An antibody Fv against a helical site on a DNA-binding protein

This site posed a problem of mixed chemistry. Acidic and basic side chains stood on its helices with little hydrophobic surface between them, and several glycines offered only backbone. A binder had to cover those flat stretches while accommodating the charges around them. All structures and effects described here were computed, and none was measured by experiment.

The target, a DNA-binding protein: MTYDQALEHFGTGRAIGDALGVTGSRVSQCRTTGGFSYPMQCVLEKESRGALVAKREDDPAQSLKKSAA

The starting Fv, numbered sequentially along each chain: VH: EVQLVESGGGLVQPGGSLRLSCAASGFTFSSYWMHWVRQAPGKGLEWVSAINSRGDRTYYADSVKGRFTISRDNSKNTLYLQMNSLRAEDTAVYYCARWNIHKEEGPYALDVWGQGTLVTVSS VL: DIQMTQSPSSLSASVGDRVTITCQASQDIADFLNWYQQKPGKAPKLLIYDATSLHTGVPSRFSGSGSGTDFTFTISSLQPEDIATYYCQQHSSLPFTFGQGTKVEIK

Predicted structure:
């Protein structure tokens, strides 16, 4: 899932942070770096009871891997 | 163009009821959280209520909890605020506002506001 | 609930002056803070989002800084059209809360 999709589901950065067990500053970092890691997305998928779907292509590290290749 | 238009304001006695409407146009209404924000004459902004995009989660300021009900009809692109048991302190201009969650359409903010509708609660 | 304390409540300055408004949150809100301008008889208008980012079409004399609990809004050179009330607003958590506003006037 994207940051926008997570924000739409949870409503606020604090609510996303509570679901992940991280600070609002960490959530803000995810917003500015282009989204959540795949493991974070898996946590958000579980916490949203499947309304959000974890996708490897939405992981910002996936873009770095493509650039490095 | 993206537009929000409030209606339904007026003069009402204490203990009375009033229903506000907010007509949305120019965007996919069903994809956005919507908010009500009010402003008493000569005073600051006070957040009142929010509803998620599907309409199944609602949030209220403590000052209105149990008296006000936010709702939406996504098929009519309309946001509502049912106000019951009105008090003099509810006298305000009521704004509807869109919370933007799509970075491609703008910032994460209350980015579109209506012009407001005046509610006066007076004997 | 997160309380937002805005200072000053009002100010009067000359055209060309640097104007500074502060906003303090009762708890850490990271950078989840927006600034709005409201002119008399009008709806609020977004100026700054996420503490430091200028909204599209907003003049560059407006700026914001800060994170955590202490935030600053600056007009680098006050213009006559900047007569308005300015509000900070946190969006870290619901309920959203506004500062009480700062009325800016020209001397």
């Amino acid at each position: 899932m994207t940051y926008d999709q997570a924000l739409e589901h949870f409503g606020t950065g604090r609510a996303i942070g509570d679901a992940l067990g991280v600070t609002g500053s960490r959530v803000s970092q995810c917003r500015t770096t282009g989204g959540f890691s795949y493991p974070m997305q898996c946590v958000l998928e579980k916490e949203s009871r499947g309304a959000l779907v974890a996708k490897r292509e939405d992981d910002p590290a996936q873009s770095l891997k493509k650039s490095a290749a | 163009e993206v537009q929000l238009v409030e209606s339904g304001g007026g003069l009402v006695q204490p203990g009375g009821s009033l229903r506000l409407s907010c007509a949305a146009s120019g965007f996919t209404f069903s994809s956005y959280w919507m908010h009500w924000v009010r402003q008493a004459p000569g005073k600051g902004l006070e957040w009142v209520s929010a509803i998620n995009s599907r309409g199944d989660r609602t949030y209220y300021a403590d000052s209105v909890k149990g008296r006000f009900t936010i709702s939406r009809d996504n098929s009519k692109n309309t946001l509502y605020l049912q106000m019951n048991s009105l008090r003099a302190e509810d006298t305000a201009v009521y704004y509807c506002a869109r919370w933007n969650i799509h970075k491609e359409e703008g910032p994460y903010a209350l980015d579109v506001w209506g012009q407001g509708t005046l509610v006066t609660v007076s004997s | 609930d997160i309380q937002m304390t805005q200072s000053p409540s009002s100010l009067s300055a000359s055209v060309g002056d640097r104007v500074t408004i502060t906003c303090q949150a009762s708890q850490d809100i990271a950078d989840f803070l927006n600034w709005y301008q409201q002119k008399p008889g009008k709806a609020p208008k977004l100026l700054i989002y996420d503490a430091t980012s200028l909204h599209t079409g907003v003049p560059s004399r407006f700026s914001g800084s800060g994170s955590g609990t202490d935030f600053t809004f600056t007009i680098s050179s006050l213009q006559p059209e900047d007569i308005a009330t300015y509000y900070c607003q946190q969006h870290s958590s619901l309920p959203f809360t506004f500062g009480q506003g700062t009325k800016v006037e020209i001397k």

Initially, the heavy chain faced the target's Y3 to G11 stretch and reached R31, while the light chain covered T12 to R14 and the helix bearing G24, S28 and R31. Each design was built on, and compared with, the best so far, the baseline.

The first design, heavy R57N with heavy Y108M, had a strongly unfavorable predicted effect on binding. In CDR-H2, the shorter asparagine lost arginine's hydrogen bond to the target's H9 backbone. In CDR-H3, methionine still lay against target Y3, L7 and R31 but could not replace the tyrosine's hydrogen bond to D4. Light L94 also left target T12, and any of these losses could have contributed.

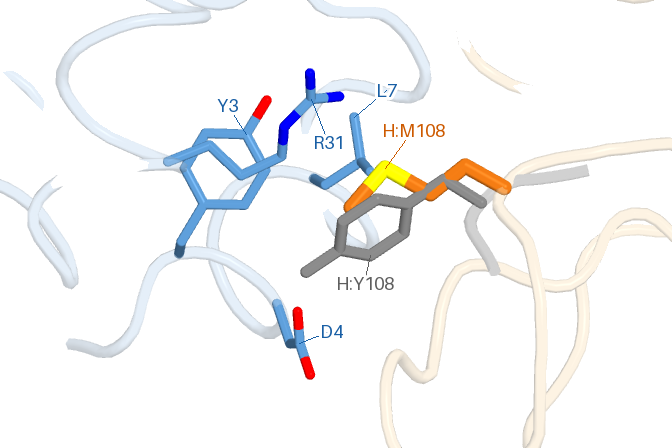
Heavy Y108M beside target Y3, D4, L7 and R31, with the old side chain gray, the new one orange and the target's residues blue. Only one of the repeated predictions is pictured each time, with dashes for its possible hydrogen bonds; the text follows the consensus of the predictions, so the two can differ.

With heavy S31T and light D31P, predicted affinity was lowered sharply, and the complex could not be modelled reliably. The heavy serine had made no lasting contact, whereas the CDR-L1 aspartate had hydrogen-bonded to target S28 and paired with R31. Proline can do neither and restricts the backbone, making it the likelier culprit.

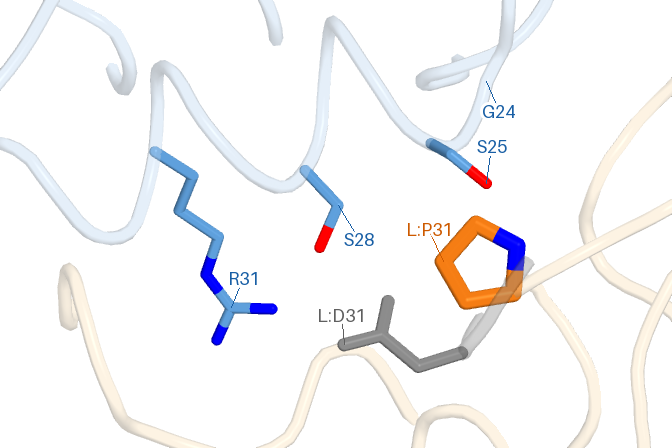
Light D31P with target G24, S25, S28 and R31.

The heavy W33K variant was expected to bind far less tightly, and it found no convincing orientation. This CDR-H1 tryptophan had rested on target G11. A broad ring suits the exposed backbone of a glycine, and a flexible, charged lysine was probably a poor cover.

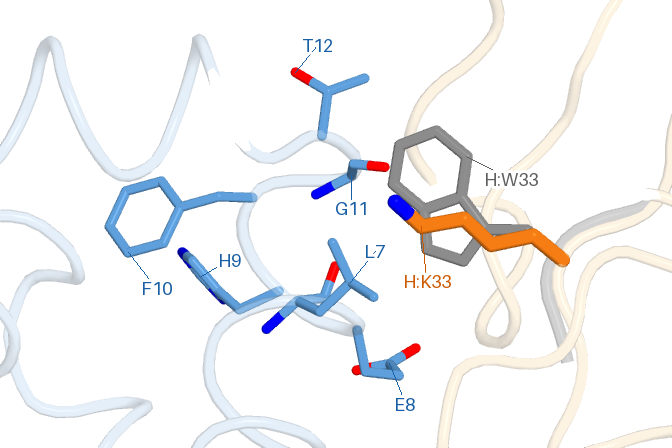
Heavy W33K, laid onto the earlier design's pose, with target L7 through T12.

Heavy W33F with light S93N seemed, in the model, to hurt binding. Phenylalanine met target E8 as well as G11, and the CDR-L3 asparagine lay against R14 as serine had. The contacts did not explain the decline.

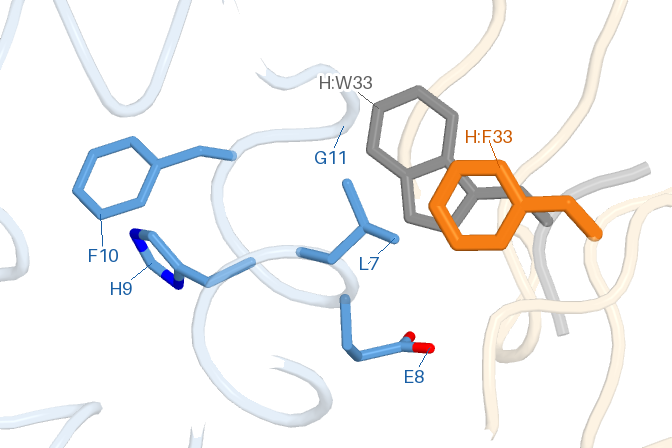
Heavy W33F with target L7 through G11.

Next, light L94Q lowered predicted binding. The CDR-L3 leucine had packed against target T12, which glutamine only grazed. Threonine's methyl group presumably favored a nonpolar neighbor.

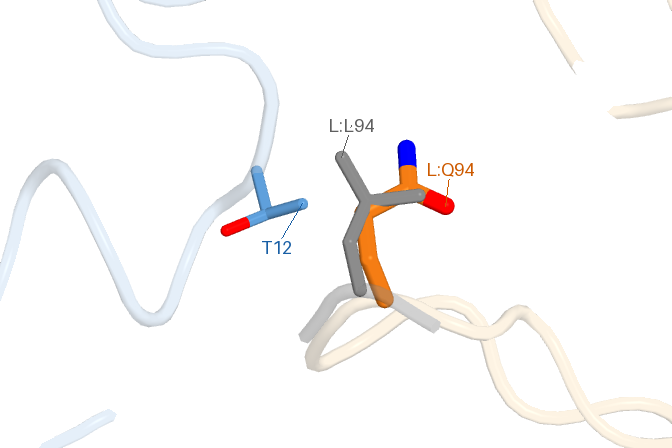
Light L94Q with target T12.

After heavy R57G, light D31S and light S93D, computed affinity was much lower, with no dependable model of the complex. The swaps removed the arginine that had reached the target's H9 backbone and the charge that had paired with R31. An aspartate near target R14 looked complementary, but any benefit was hidden in this combination.

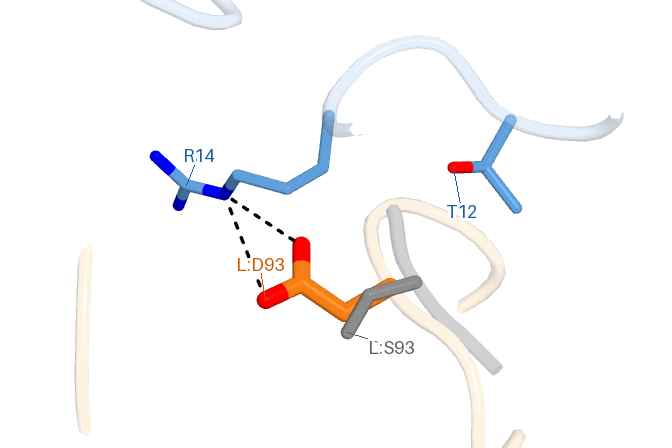
Light S93D with target T12 and R14.

For light F32Y, S92Q and F96Y together, the predicted effect was strongly unfavorable, and the binding mode became uncertain. Light F32 had sat against target G13, G24 and S28, light S92 had bonded to T12 and R14 through backbone atoms, and light F96 had brushed T12. Added hydroxyls or a longer side chain may have crowded this region, though no swap could be singled out.

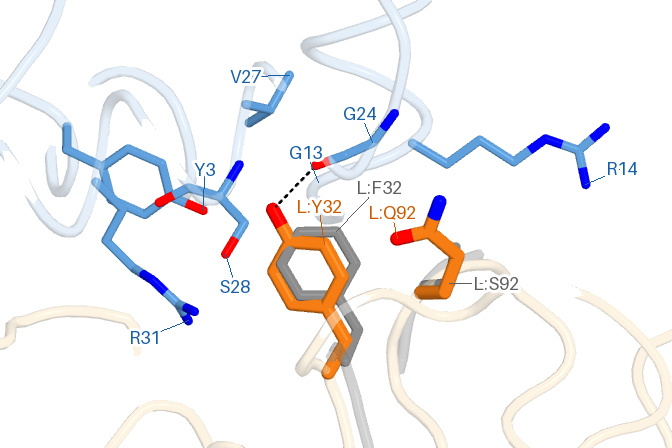
Light F32Y and S92Q with target Y3, G13, R14, G24, V27, S28 and R31.

With heavy Y108L and light L94F, modelled affinity was raised. Leucine kept target L7 and R31 but gave up Y3 and the hydrogen bond to D4, while phenylalanine spread from T12 onto G11. Heavy S53 gained a backbone hydrogen bond to target E8, although light D31 lost its salt bridge and light D50 its packing with R31. Better coverage of the glycine was a plausible reason, but neither swap was tested alone. Both entered the baseline.

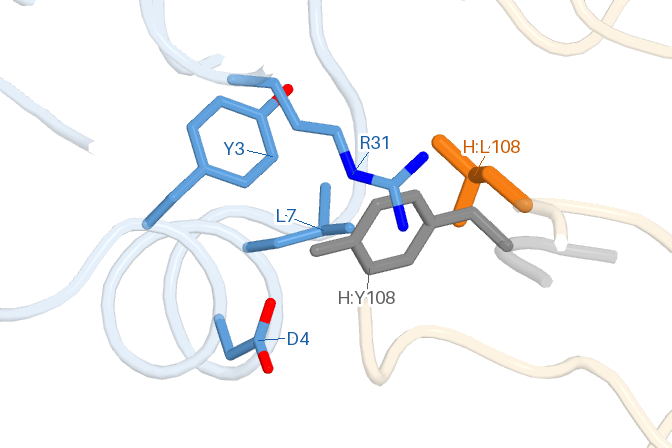
Heavy Y108L with target Y3, D4, L7 and R31.

The variant with heavy G106N, light S93K and light F94A was expected to bind far more weakly. Heavy position 106 skimmed target R31 with either residue. Alanine, however, abandoned G11 and T12, lysine put a positive charge beside R14, and light S92 lost its backbone bond to that arginine. Lost packing and repulsion probably both counted.

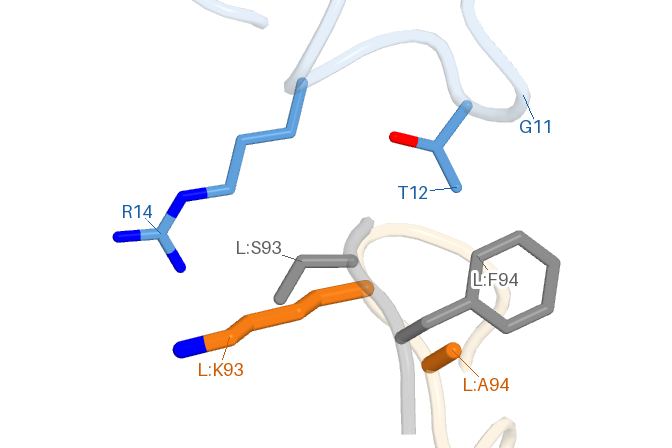
Light S93K and F94A with target G11, T12 and R14.

Heavy L108S appeared to hurt binding in the prediction. Serine lost target R31 and hardly reached L7. Backbone hydrogen bonds from heavy S53 to E8 and from heavy K103 to R31 also went, as did light F94's contact with G11. Bulk at this position apparently helped seat the surrounding loops.

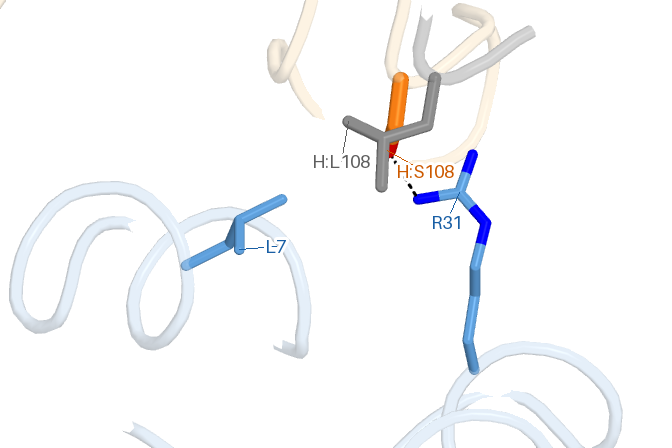
Heavy L108S with target L7 and R31.

Together, heavy W33F, heavy I101D and light S92D lowered predicted binding steeply. In this baseline the tryptophan had hydrogen-bonded to target E8, which phenylalanine could not do. The CDR-H3 isoleucine had packed on L7 and E8, and its replacement set a carboxylate beside the glutamate. Heavy K103 also let go of R31. These costs seemingly outweighed a new salt bridge from light D92 to target R14 and new hydrogen bonds from heavy N52 and R54 to E8.

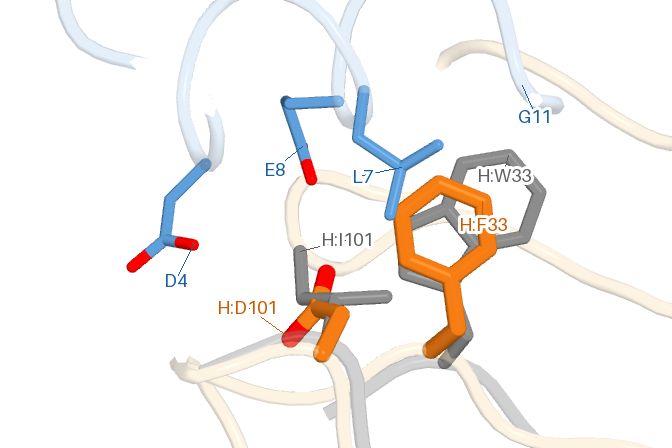
Heavy W33F and I101D with target D4, L7, E8 and G11.

After heavy Y59N, computed affinity was lower. This CDR-H2 tyrosine had only brushed target F10 and G11, and asparagine held no contact. The ring may have sheltered the edge of the interface or supported its neighbors.

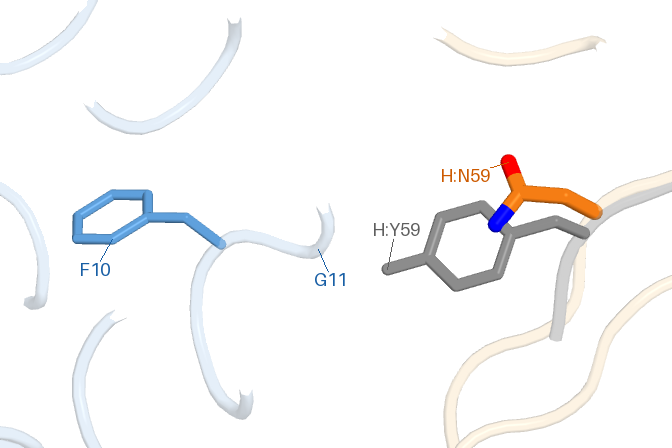
Heavy Y59N with target F10 and G11.

The predicted effect of light A30S was unfavorable. In CDR-L1, serine stayed on target G24 and added a hydrogen bond to the S25 backbone, while heavy H102 gained one to D4. But heavy L108 slipped off R31, and light S92 and S93 lost their backbone bond and packing, respectively, with R14. The new bonds seemed to come at the price of a shifted fit.

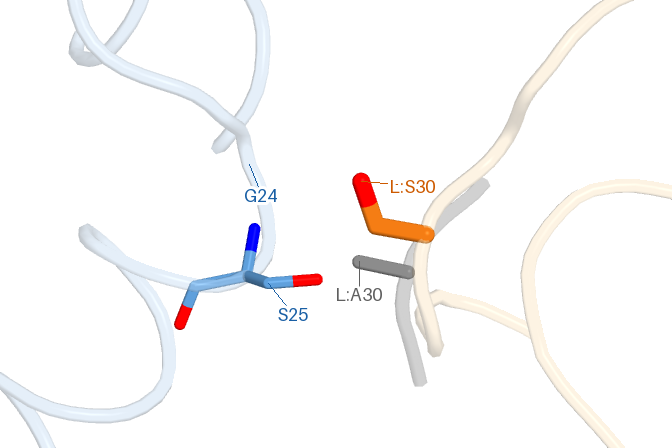
Light A30S with target G24 and S25.

With heavy W33H and light H91T, predicted affinity was greatly lowered, and no trustworthy complex emerged. Histidine offered a much smaller ring than the tryptophan that had covered target E8 and G11. Light H91, in CDR-L3, had only grazed T12, although a role in shaping its loop could not be excluded.

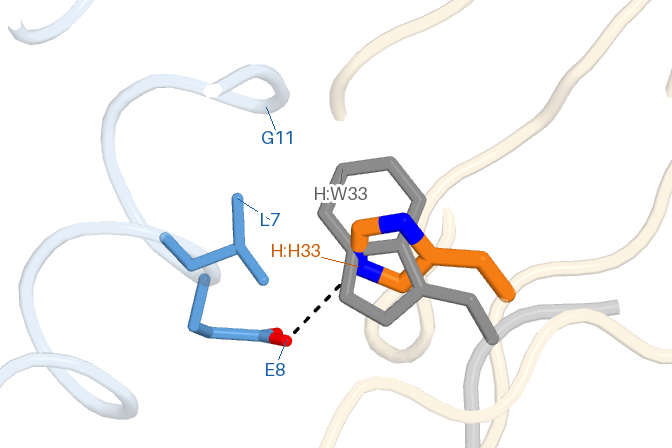
Heavy W33H with target L7, E8 and G11.

The light S92W variant was expected to bind more tightly. It gave up the backbone hydrogen bond to target T12 but kept the one to R14, and its indole lay across G13, R14, G24 and V27. Light F32 shifted from G24 to V27, and light D31 regained its salt bridge with R31. Covering this glycine-rich patch probably more than paid for heavy E104 approaching the like charge of target D4. This design became the baseline.

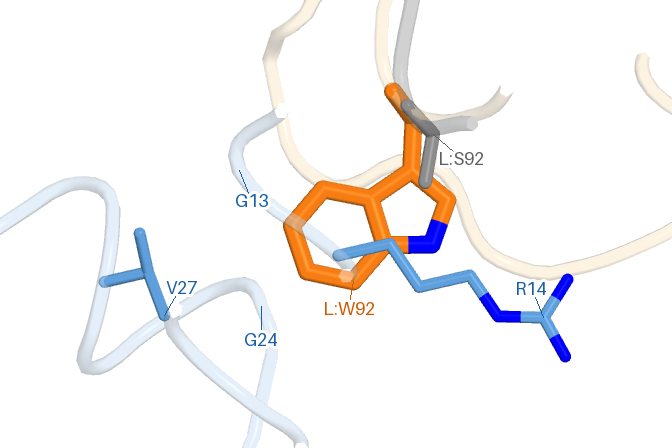
Light S92W with target G13, R14, G24 and V27.

Heavy K103G with light F94L seemed to hurt modelled binding badly. In CDR-H3, glycine preserved the backbone bond to target D4 but lost lysine's hydrogen bonds to the R31 and T32 backbone, where a helix ends and exposed carbonyls suit a positive charge. Leucine touched T12 as phenylalanine had. The contacts therefore pointed to the lysine, though glycine's flexibility or the missing ring could also have mattered.

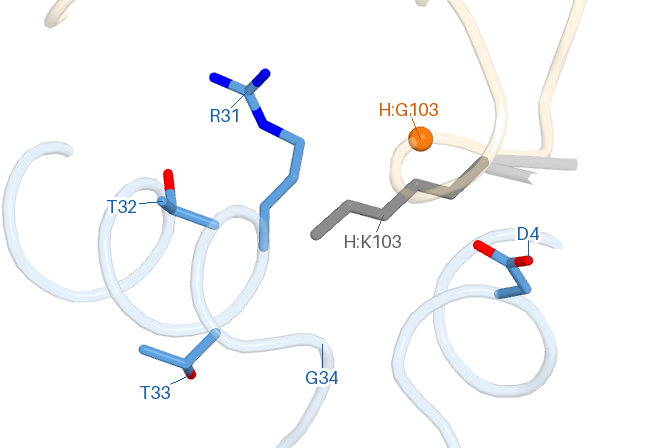
Heavy K103G with target D4, R31, T32, T33 and G34.

In combination, heavy W99R, heavy L108Y and light H55Q raised predicted binding. In CDR-H3, arginine hydrogen-bonded to the target's G11 backbone, where tryptophan had made no stable contact. The restored tyrosine added Y3 and D4 to leucine's packing and recovered the hydrogen bond to D4, while light D50 again packed against R31. Light position 55 stayed clear of the target. The heavy swaps offered the readiest explanation, but their shares were unresolved, and all three were kept.

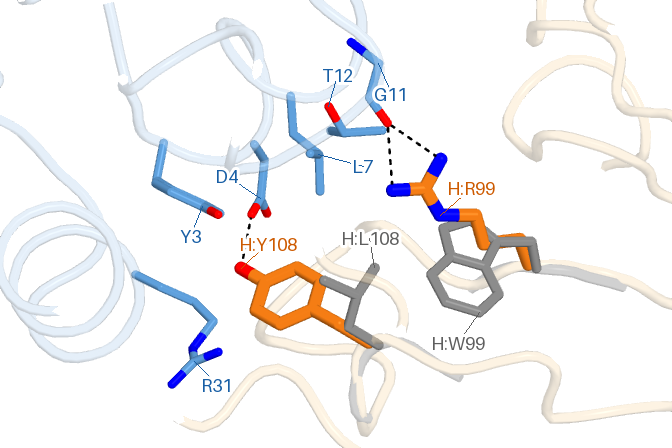
Heavy L108Y and W99R with target Y3, D4, L7, G11, T12 and R31.

That design was the best overall, with a confidently modelled interface and much stronger predicted binding than the start. It differed by heavy W99R and light H55Q, S92W and L94F.

Its sequence: VH: EVQLVESGGGLVQPGGSLRLSCAASGFTFSSYWMHWVRQAPGKGLEWVSAINSRGDRTYYADSVKGRFTISRDNSKNTLYLQMNSLRAEDTAVYYCARRNIHKEEGPYALDVWGQGTLVTVSS VL: DIQMTQSPSSLSASVGDRVTITCQASQDIADFLNWYQQKPGKAPKLLIYDATSLQTGVPSRFSGSGSGTDFTFTISSLQPEDIATYYCQQHWSFPFTFGQGTKVEIK

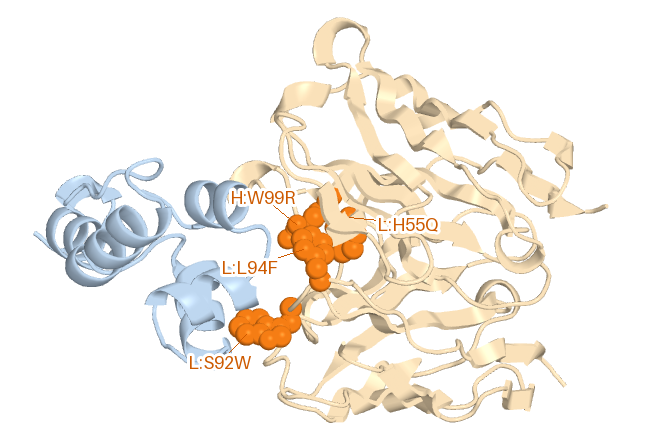
The whole final complex, with the target pale blue, the binder pale orange and the side chains that differ from the start as orange spheres.

The predictions favored broad rings over the target's glycines: heavy W33 on E8 and G11, light F94 on G11 and T12, and light W92 beside F32 over the patch around G13 and V27. Target L7 suited hydrophobic bulk, supplied by heavy I101 and by leucine or tyrosine at heavy 108, with tyrosine also bonding to D4. The best model placed long basic side chains, heavy R99 and K103, against target backbone, the acids light D31 and D50 against R31, and heavy S53 against E8. It retained heavy Y59 and the small light A30 and S93.

The predictions disfavored lysine at heavy 33, small or polar replacements at heavy 59 and light 94, and serine at heavy 108 or light 30. On the weaker evidence of combined swaps, they also argued against like charges beside target E8 or R14, and against removing heavy R57, heavy K103 or light D31. An added hydrogen bond or salt bridge was no guarantee of better predicted binding when packing suffered elsewhere.